# Designing a minibinder for a putative pre-16S rRNA nuclease

How can a small helical protein cover a surface that mixes oily side chains, polar groups and charges of both signs? Burying the first is rewarding, but stripping water from the others is costly unless they find new partners. That is the problem posed by this putative pre-16S rRNA nuclease from Pseudomonadota. All structures and binding effects here are computed, and none is measured.

Target sequence: MKLVMPETFLAFDFGTKYIGIAVGQAITQTATPLITLKARQGIPQWDQVQKIITEWEPHGLVVGLALQPDGSDSATSLKARQFGDSLRKRFKLPVHFVEERLTSVAASHILKQQHHYSKDTDSDAMAAAIILESFLNRTKEFSLHATPQSTV

Starting binder, 63 residues: MLSVKERLRMAHRIAMEEVWQYARKHGKDNEEFQRLAWRIRRRINKIFAYLFQLEEELEELKQ

Computed backbone of the complex, before any changes:
Amino acid sequence: MKLVMPETFLAFDFGTKYIGIAVGQAITQTATPLITLKARQGIPQWDQVQKIITEWEPHGLVVGLALQPDGSDSATSLKARQFGDSLRKRFKLPVHFVEERLTSVAASHILKQQHHYSKDTDSDAMAAAIILESFLNRTKEFSLHATPQSTV
Amino acid sequence: MLSVKERLRMAHRIAMEEVWQYARKHGKDNEEFQRLAWRIRRRINKIFAYLFQLEEELEELKQ
Repeated sequence: MKLVMPETFLAFDFGTKYIGIAVGQAITQTATPLITLKARQGIPQWDQVQKIITEWEPHGLVVGLALQPDGSDSATSLKARQFGDSLRKRFKLPVHFVEERLTSVAASHILKQQHHYSKDTDSDAMAAAIILESFLNRTKEFSLHATPQSTV
Repeated sequence: MLSVKERLRMAHRIAMEEVWQYARKHGKDNEEFQRLAWRIRRRINKIFAYLFQLEEELEELKQ
């Protein structure tokens, strides 16, 4: 049986000590946690990121931005942009940035539905999944209209 | 009201999360175990992508 190759994405919930990662695909508009990596001042072990990218062969990468309420960058979101630039340069894949403003509400809702998972166990990877589902919902709408992706 | 598509999304999410949690619980610190669990989840992704393609075809036939 031949399958049309679905677009797979990885999303990163960037932090200076931990980076949560999730995987999803555009056609199903689903995303689920993958792993949390340790980071030192926002720098992960890049060989571990390479292993994930090799395994999942994503079509694109998504990085969350923790913007301030007025939409300006925070100290963390500036470092997240640097992390995204490193991803693009190292792996030659498109990188999309997504505002995280609504993810905390969605994360709380998902955690209430999952009685076996503590918030402390892998909340970073779960937050990455929420970021990715937000992105995939927007991308699916654009694909239906054949609208070009954002150039940024 | 849940459409067939929404029910498939729920099933897909559950299947992916169950394998993820199983690997976290039983495969901690075992790289080979974790990679096999990732391979299982890749297959789940392919299966559900195919199911979504078929569901979209069913929706088109309703017209």

Each round makes two swaps in the parent, the best design so far. Swaps are always in the binder, and target residues are identified as such.

1. Do R13→N in helix 1 and E56→Q in helix 2 help or hurt? They are predicted to hurt. R13 forms a salt bridge with target E133, and E56 with target K140. N13 only rests against target T30, while Q56 finds no lasting partner. Either lost charge pair could explain the decline. The parent stays.

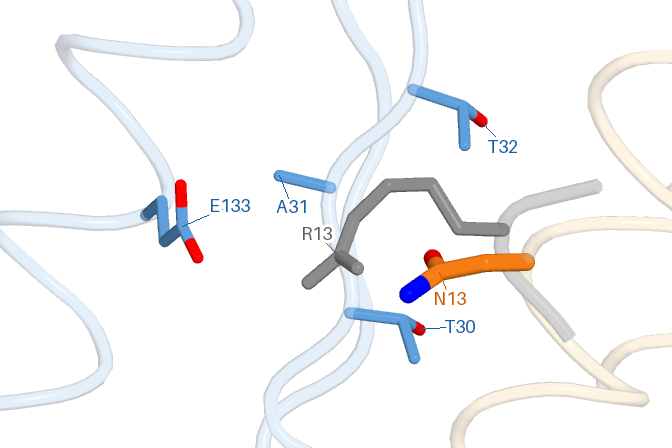
R13→N near target T30 and E133, with the old side chain gray, the new one orange and target residues blue. In every panel, a dashed line is a polar contact in that particular model; the text goes by what most predictions agree on, which may be fewer bonds.

2. What do M16→L in helix 1 and Y50→L in helix 2 do to the interaction? They loosen it in the model and are dropped. Leucine keeps methionine's contact with target T32. However, Y50 lies against target M1 and L3, whereas L50 merely grazes L3, so lost nonpolar coverage is a plausible cause.

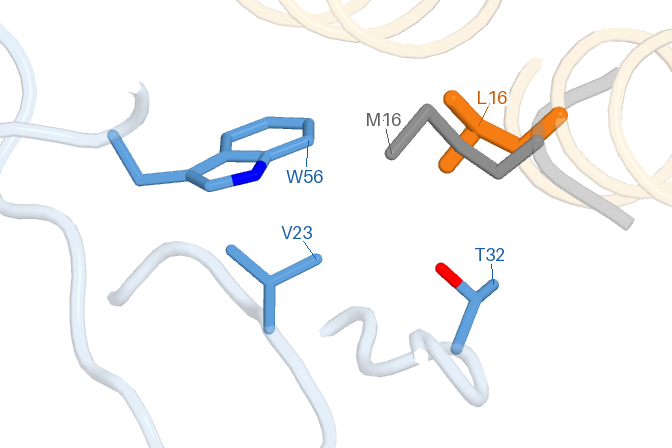
M16→L beside target V23, T32 and W56.

3. Should W38→R with K46→N, both in helix 2, be avoided? Yes, predicted binding drops sharply. W38 covers target L34, I52, E55 and W56. Arginine gains a salt bridge with E55 but abandons the hydrophobic residues, probably a poor trade. N46 only brushes target P6 and Q25, where K46 had no stable contact. Neither is kept.

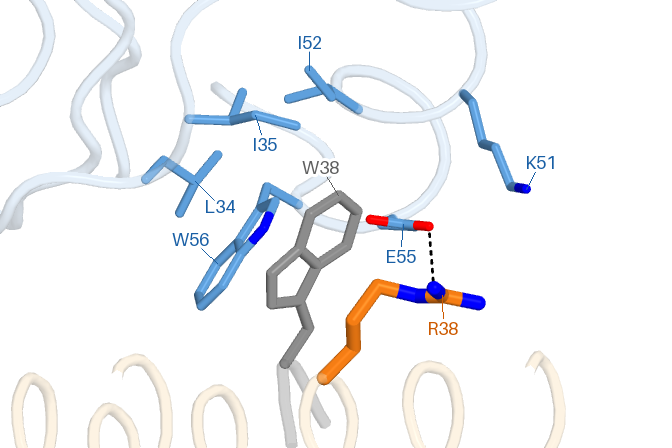
W38→R among target L34, I52, E55 and W56.

4. Is a colleague right that W20→V in helix 1 with R42→H in helix 2 binds more poorly than the parent? Yes, the prediction is far worse, and the binder cannot be placed reliably. In the parent, which stays, W20 contacts target P33, L34 and D122 and hydrogen-bonds to the L34 backbone. R42 touches target W56 and holds target E55 by a salt bridge and a backbone hydrogen bond. Valine is small and histidine mostly uncharged, so either might remove an anchor.

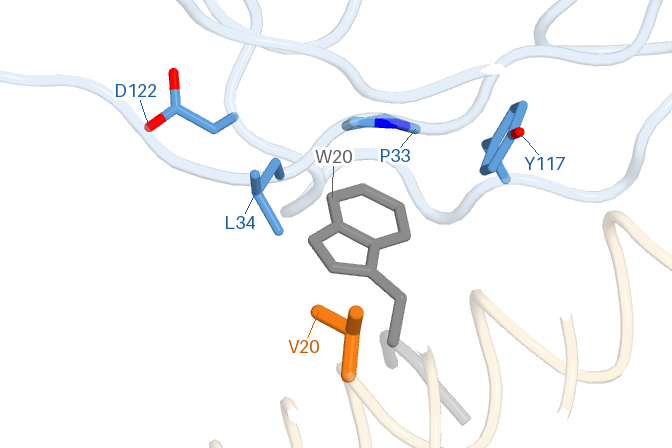
W20→V near target P33, L34 and D122.

5. Do E17→D in helix 1 and E56→A in helix 2 help or hurt? They hurt predicted binding and are discarded. Position 17 leaves target T32 to hydrogen-bond with target H115 and Y117. A56, like Q56 earlier, gives up the bridge to target K140. That recurring loss is suggestive, although aspartate also suits helices poorly.

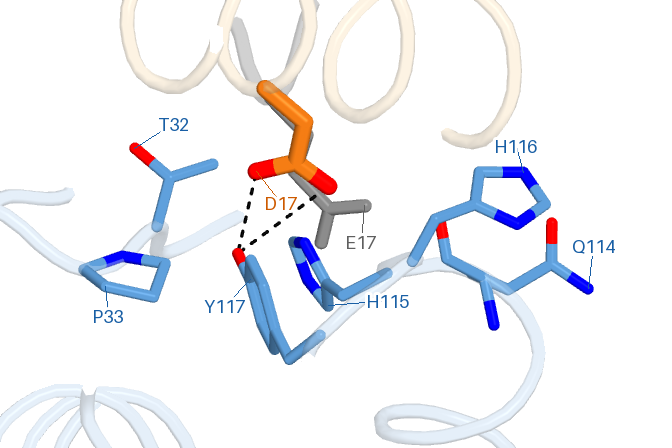
E17→D near target T32, H115 and Y117.

6. What do N45→Q and F48→A in helix 2 do to the interaction? Nothing notable in the model, so the parent stays. Q45 preserves the backbone hydrogen bond to target Q25 and also reaches target W56. Position 48 skims target Q25 and T28 with or without its ring, suggesting that the ring contributes little.

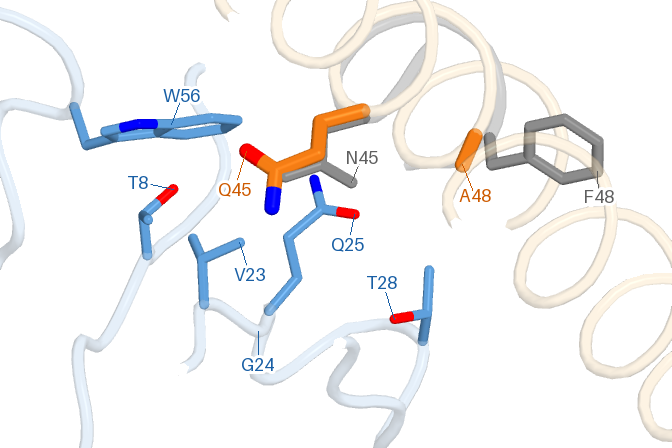
N45→Q and F48→A around target Q25, T28 and W56.

7. Should R9→K with R24→K, both in helix 1, be avoided? Yes, computed binding falls, and the parent stands. R9 hydrogen-bonds to the backbone of target T28 and Q29, while K9 only leans on target T30. Position 24 trades contact with target T121 for a salt bridge to target D122. Both charges survive, so the loss may reflect arginine's broader hydrogen-bonding head at position 9.

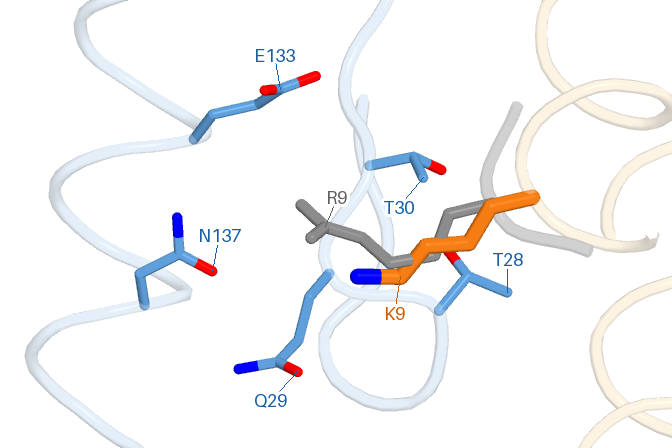
R9→K beside target T28, Q29 and T30.

8. Is it true that R13→N in helix 1 with R39→L in helix 2 weakens binding? Yes, according to the prediction, and both are dropped. Position 39 hardly reaches target E55 in either form. N13 again exchanges the target E133 salt bridge for contact with target T30, strengthening the suspicion that this charge pair matters.

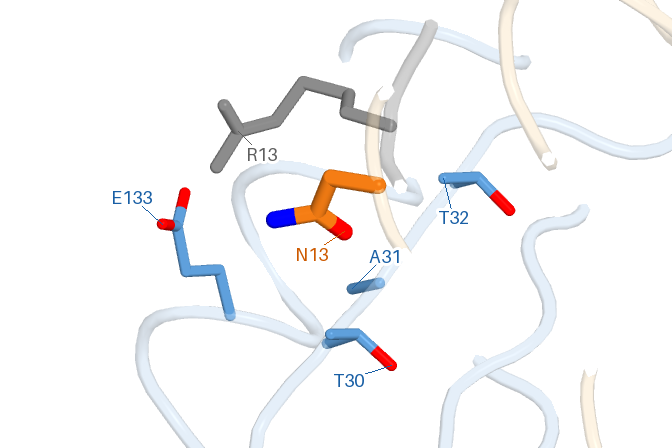
R13→N near target T30, T32 and E133.

9. Do Q21→Y in helix 1 and W38→I in helix 2 help or hurt? Neither, by prediction, so the parent remains. Y21 touches target Y117 as glutamine did, and binder E18 gains a hydrogen bond there. I38 loses target L34 and I52 but retains E55 and W56. Isoleucine may suit this patch better than arginine, or the gains at Y117 may mask a cost.

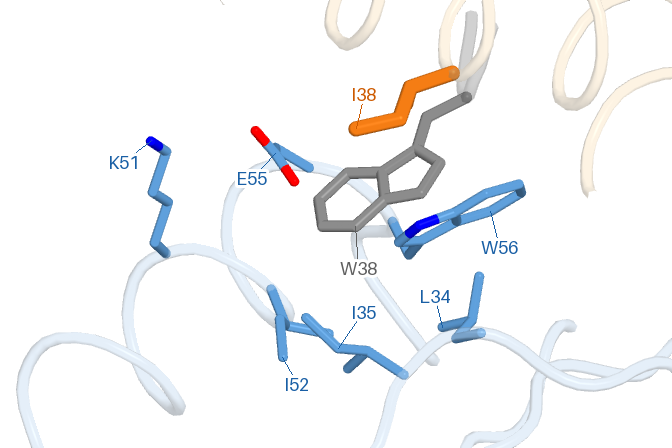
W38→I among target L34, I52, E55 and W56.

10. What do K46→L and A49→G in helix 2 do to the interaction? They tighten it in the model, giving a new parent. Unlike lysine, L46 settles against target P6. G49 retains only a glancing touch where alanine met that proline. Binder Y50 now reaches P6 too, Q53 reaches target L3, and R39 pairs with target E55. Added nonpolar surface and reduced bulk may together improve the fit.

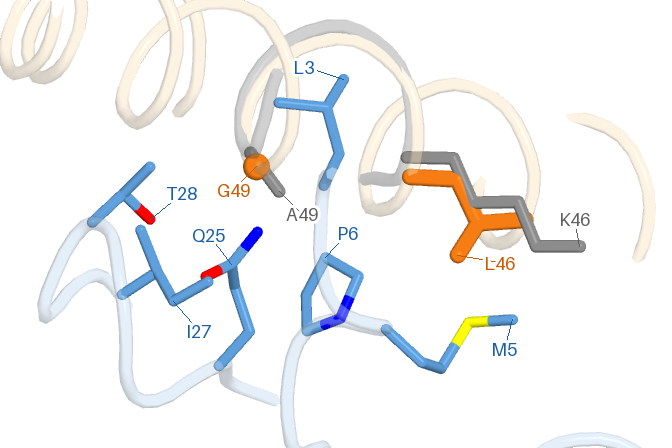
A49→G and K46→L near target L3, P6 and I27.

11. Should E31→L with N45→Y, both in helix 2, be avoided? Yes, predicted binding falls steeply, and neither is kept. L31 touches target K51 but loses glutamate's salt bridge to it. Y45 adds hydrogen bonds to the backbone of target V23 and G24, while binder H12 loses its hold on target Q25 and T28. The missing charge, crowding near H12, or both could be responsible.

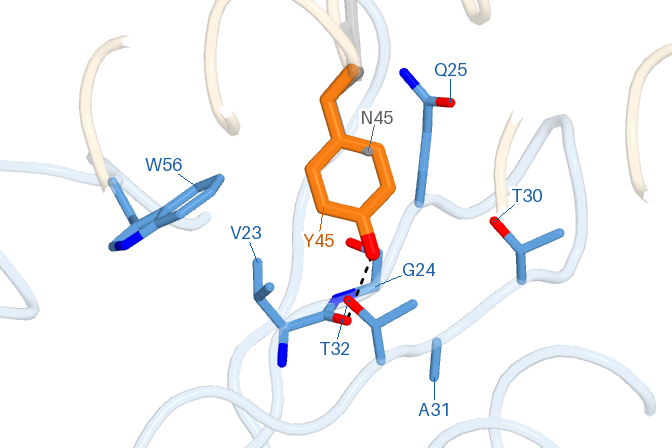
N45→Y beside target V23, G24, Q25 and W56.

12. Does H12→N in helix 1 with R42→K in helix 2 bind more poorly, as a colleague suspects? No, it is predicted to bind more strongly and becomes the parent. N12 keeps histidine's hydrogen bonds to target T28 and T30 and adds one to target Q25, so a compact amide seems well matched to this polar cluster. K42 preserves arginine's bond to the target E55 backbone and its salt bridge, which in this parent goes to target E57.

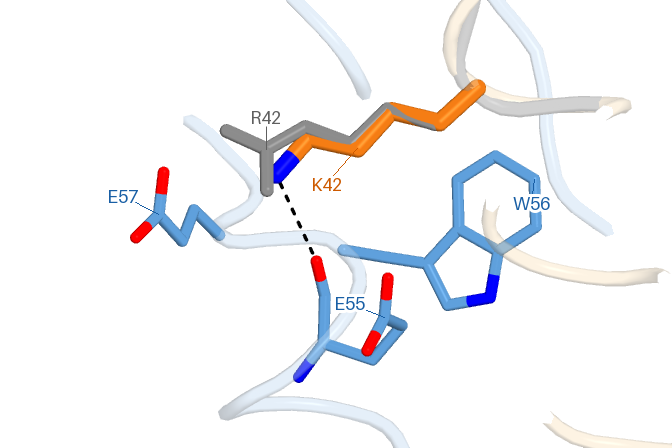
R42→K beside target E55, W56 and E57.

13. Do I14→Q and E17→L in helix 1 help or hurt? They help in the model, and both carry forward. Position 14 has no persistent target contact either way. E17 touches target T32 and hydrogen-bonds to target Y117, whereas L17 lies across T32 and P33, whose ring plausibly favors a nonpolar neighbor. Binder K42 also moves its salt bridge from target E57 to E55.

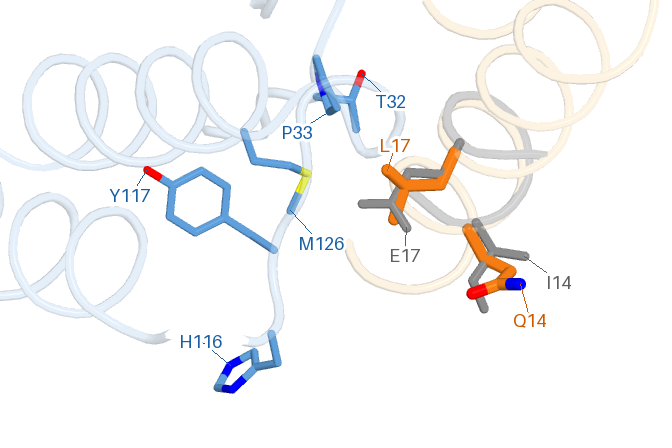
E17→L and I14→Q near target T32, P33 and Y117.

14. What do R13→K in helix 1 and K28→R in the binder's loop do to the interaction? It holds about level in the prediction, so the parent stays. Unlike asparagine, K13 preserves the salt bridge to target E133, suggesting that either positive side chain serves. R28 just grazes target D120, where lysine had no regular partner.

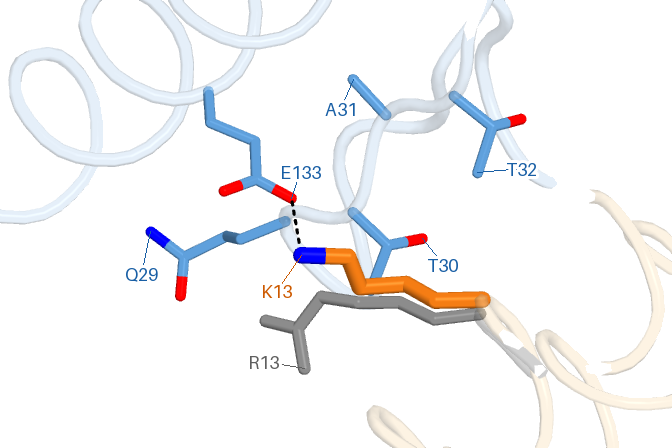
R13→K near target T30, T32 and E133.

15. Should R24→Q in helix 1 with F48→W in helix 2 be avoided? Not necessarily: the pair is predicted to be neutral, though it is not adopted. Q24 gives up target T121 and brushes target D122. W48 only skims target Q25 and T28, as phenylalanine and alanine do. Both positions appear peripheral.

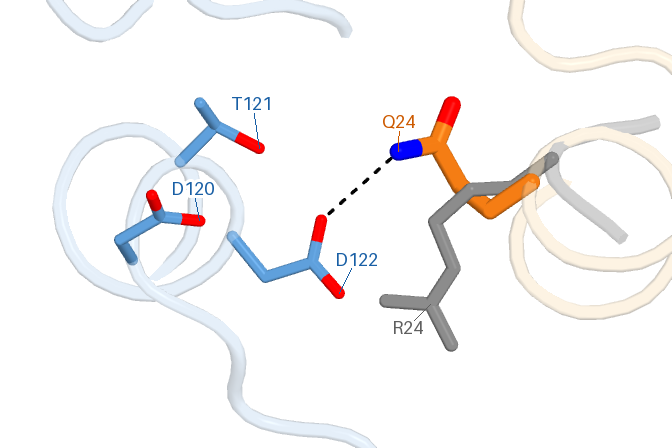
R24→Q near target D120, T121 and D122.

16. Is it true that K42→Y with Q53→L, both in helix 2, weakens binding? Yes, greatly in the model, so the parent stands. Y42 contacts target V23, Q25 and W56 but forfeits lysine's bonds to target E55. L53 touches target M5, P6 and I27 but loses glutamine's hydrogen bond to the target V4 backbone. The binder shifts, and its R9 and N12 lose hydrogen bonds to target T28. These polar links may have held it in register.

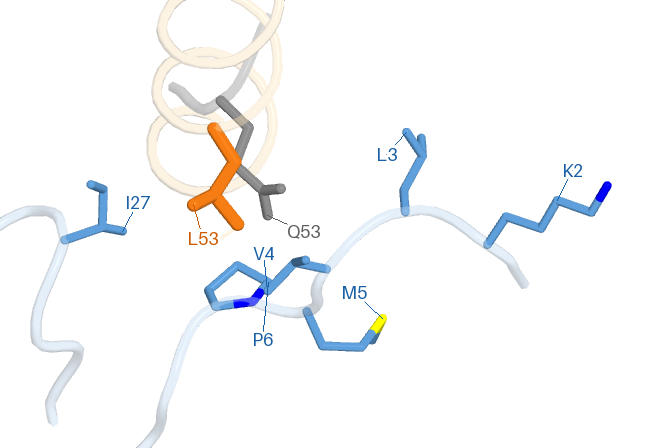
Q53→L near target V4, M5, P6 and I27.

17. Do N12→T in helix 1 and N45→Y in helix 2 help or hurt? Neither, as computed, and the parent is retained. T12 rests on target T30 without asparagine's hydrogen bonds, while Y45 bonds to T30 and spreads over target V23, G24 and Q25. Tyrosine may compensate for the loss. Its different showing in round 11 could reflect the bulkier H12 or the accompanying E31→L.

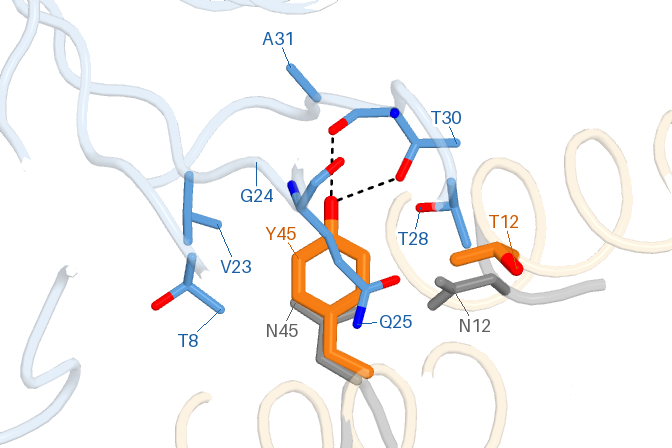
N45→Y and N12→T around target V23, Q25, T28 and T30.

The best design comes from round 13 and is predicted to bind far better than the start. It carries H12→N, I14→Q, E17→L, R42→K, K46→L and A49→G.

Final sequence: MLSVKERLRMANRQAMLEVWQYARKHGKDNEEFQRLAWRIRKRINLIFGYLFQLEEELEELKQ

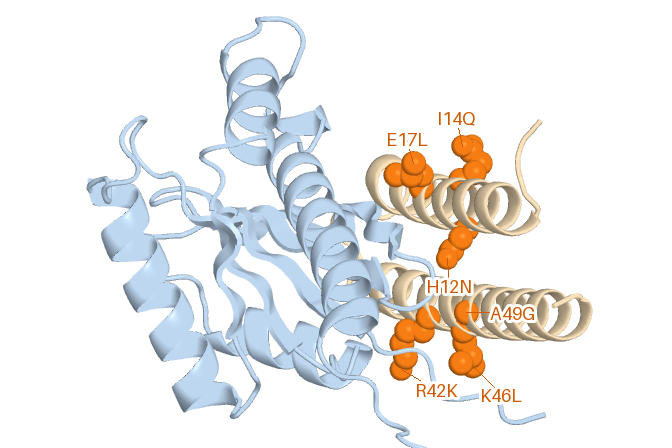
The final complex, with the target pale blue, the binder pale orange and side chains that differ from the start as orange spheres.

What does this target want? Paired swaps leave individual credit uncertain, but the predictions favor nonpolar cover held in place by polar links. On the binder, that means L17 and W20 around target P33, a hydrophobic residue at 38 near target W56, and L46 and Y50 over target P6, with G49 alongside. R9 and N12 supply hydrogen bonds around target T28, and Q53 bonds to the target V4 backbone.

The predictions also favor arginine or lysine at binder positions 13 and 42, facing target E133 and E55, and glutamate at 31, facing target K51. Binder E56 is worth keeping, although its bridge to target K140 is not evident in the final model. Positions 24 and 48 look tolerant. The changes to avoid, on this evidence, are shrinking W20, putting arginine at 38, and trading established salt bridges or backbone hydrogen bonds for hydrophobic bulk.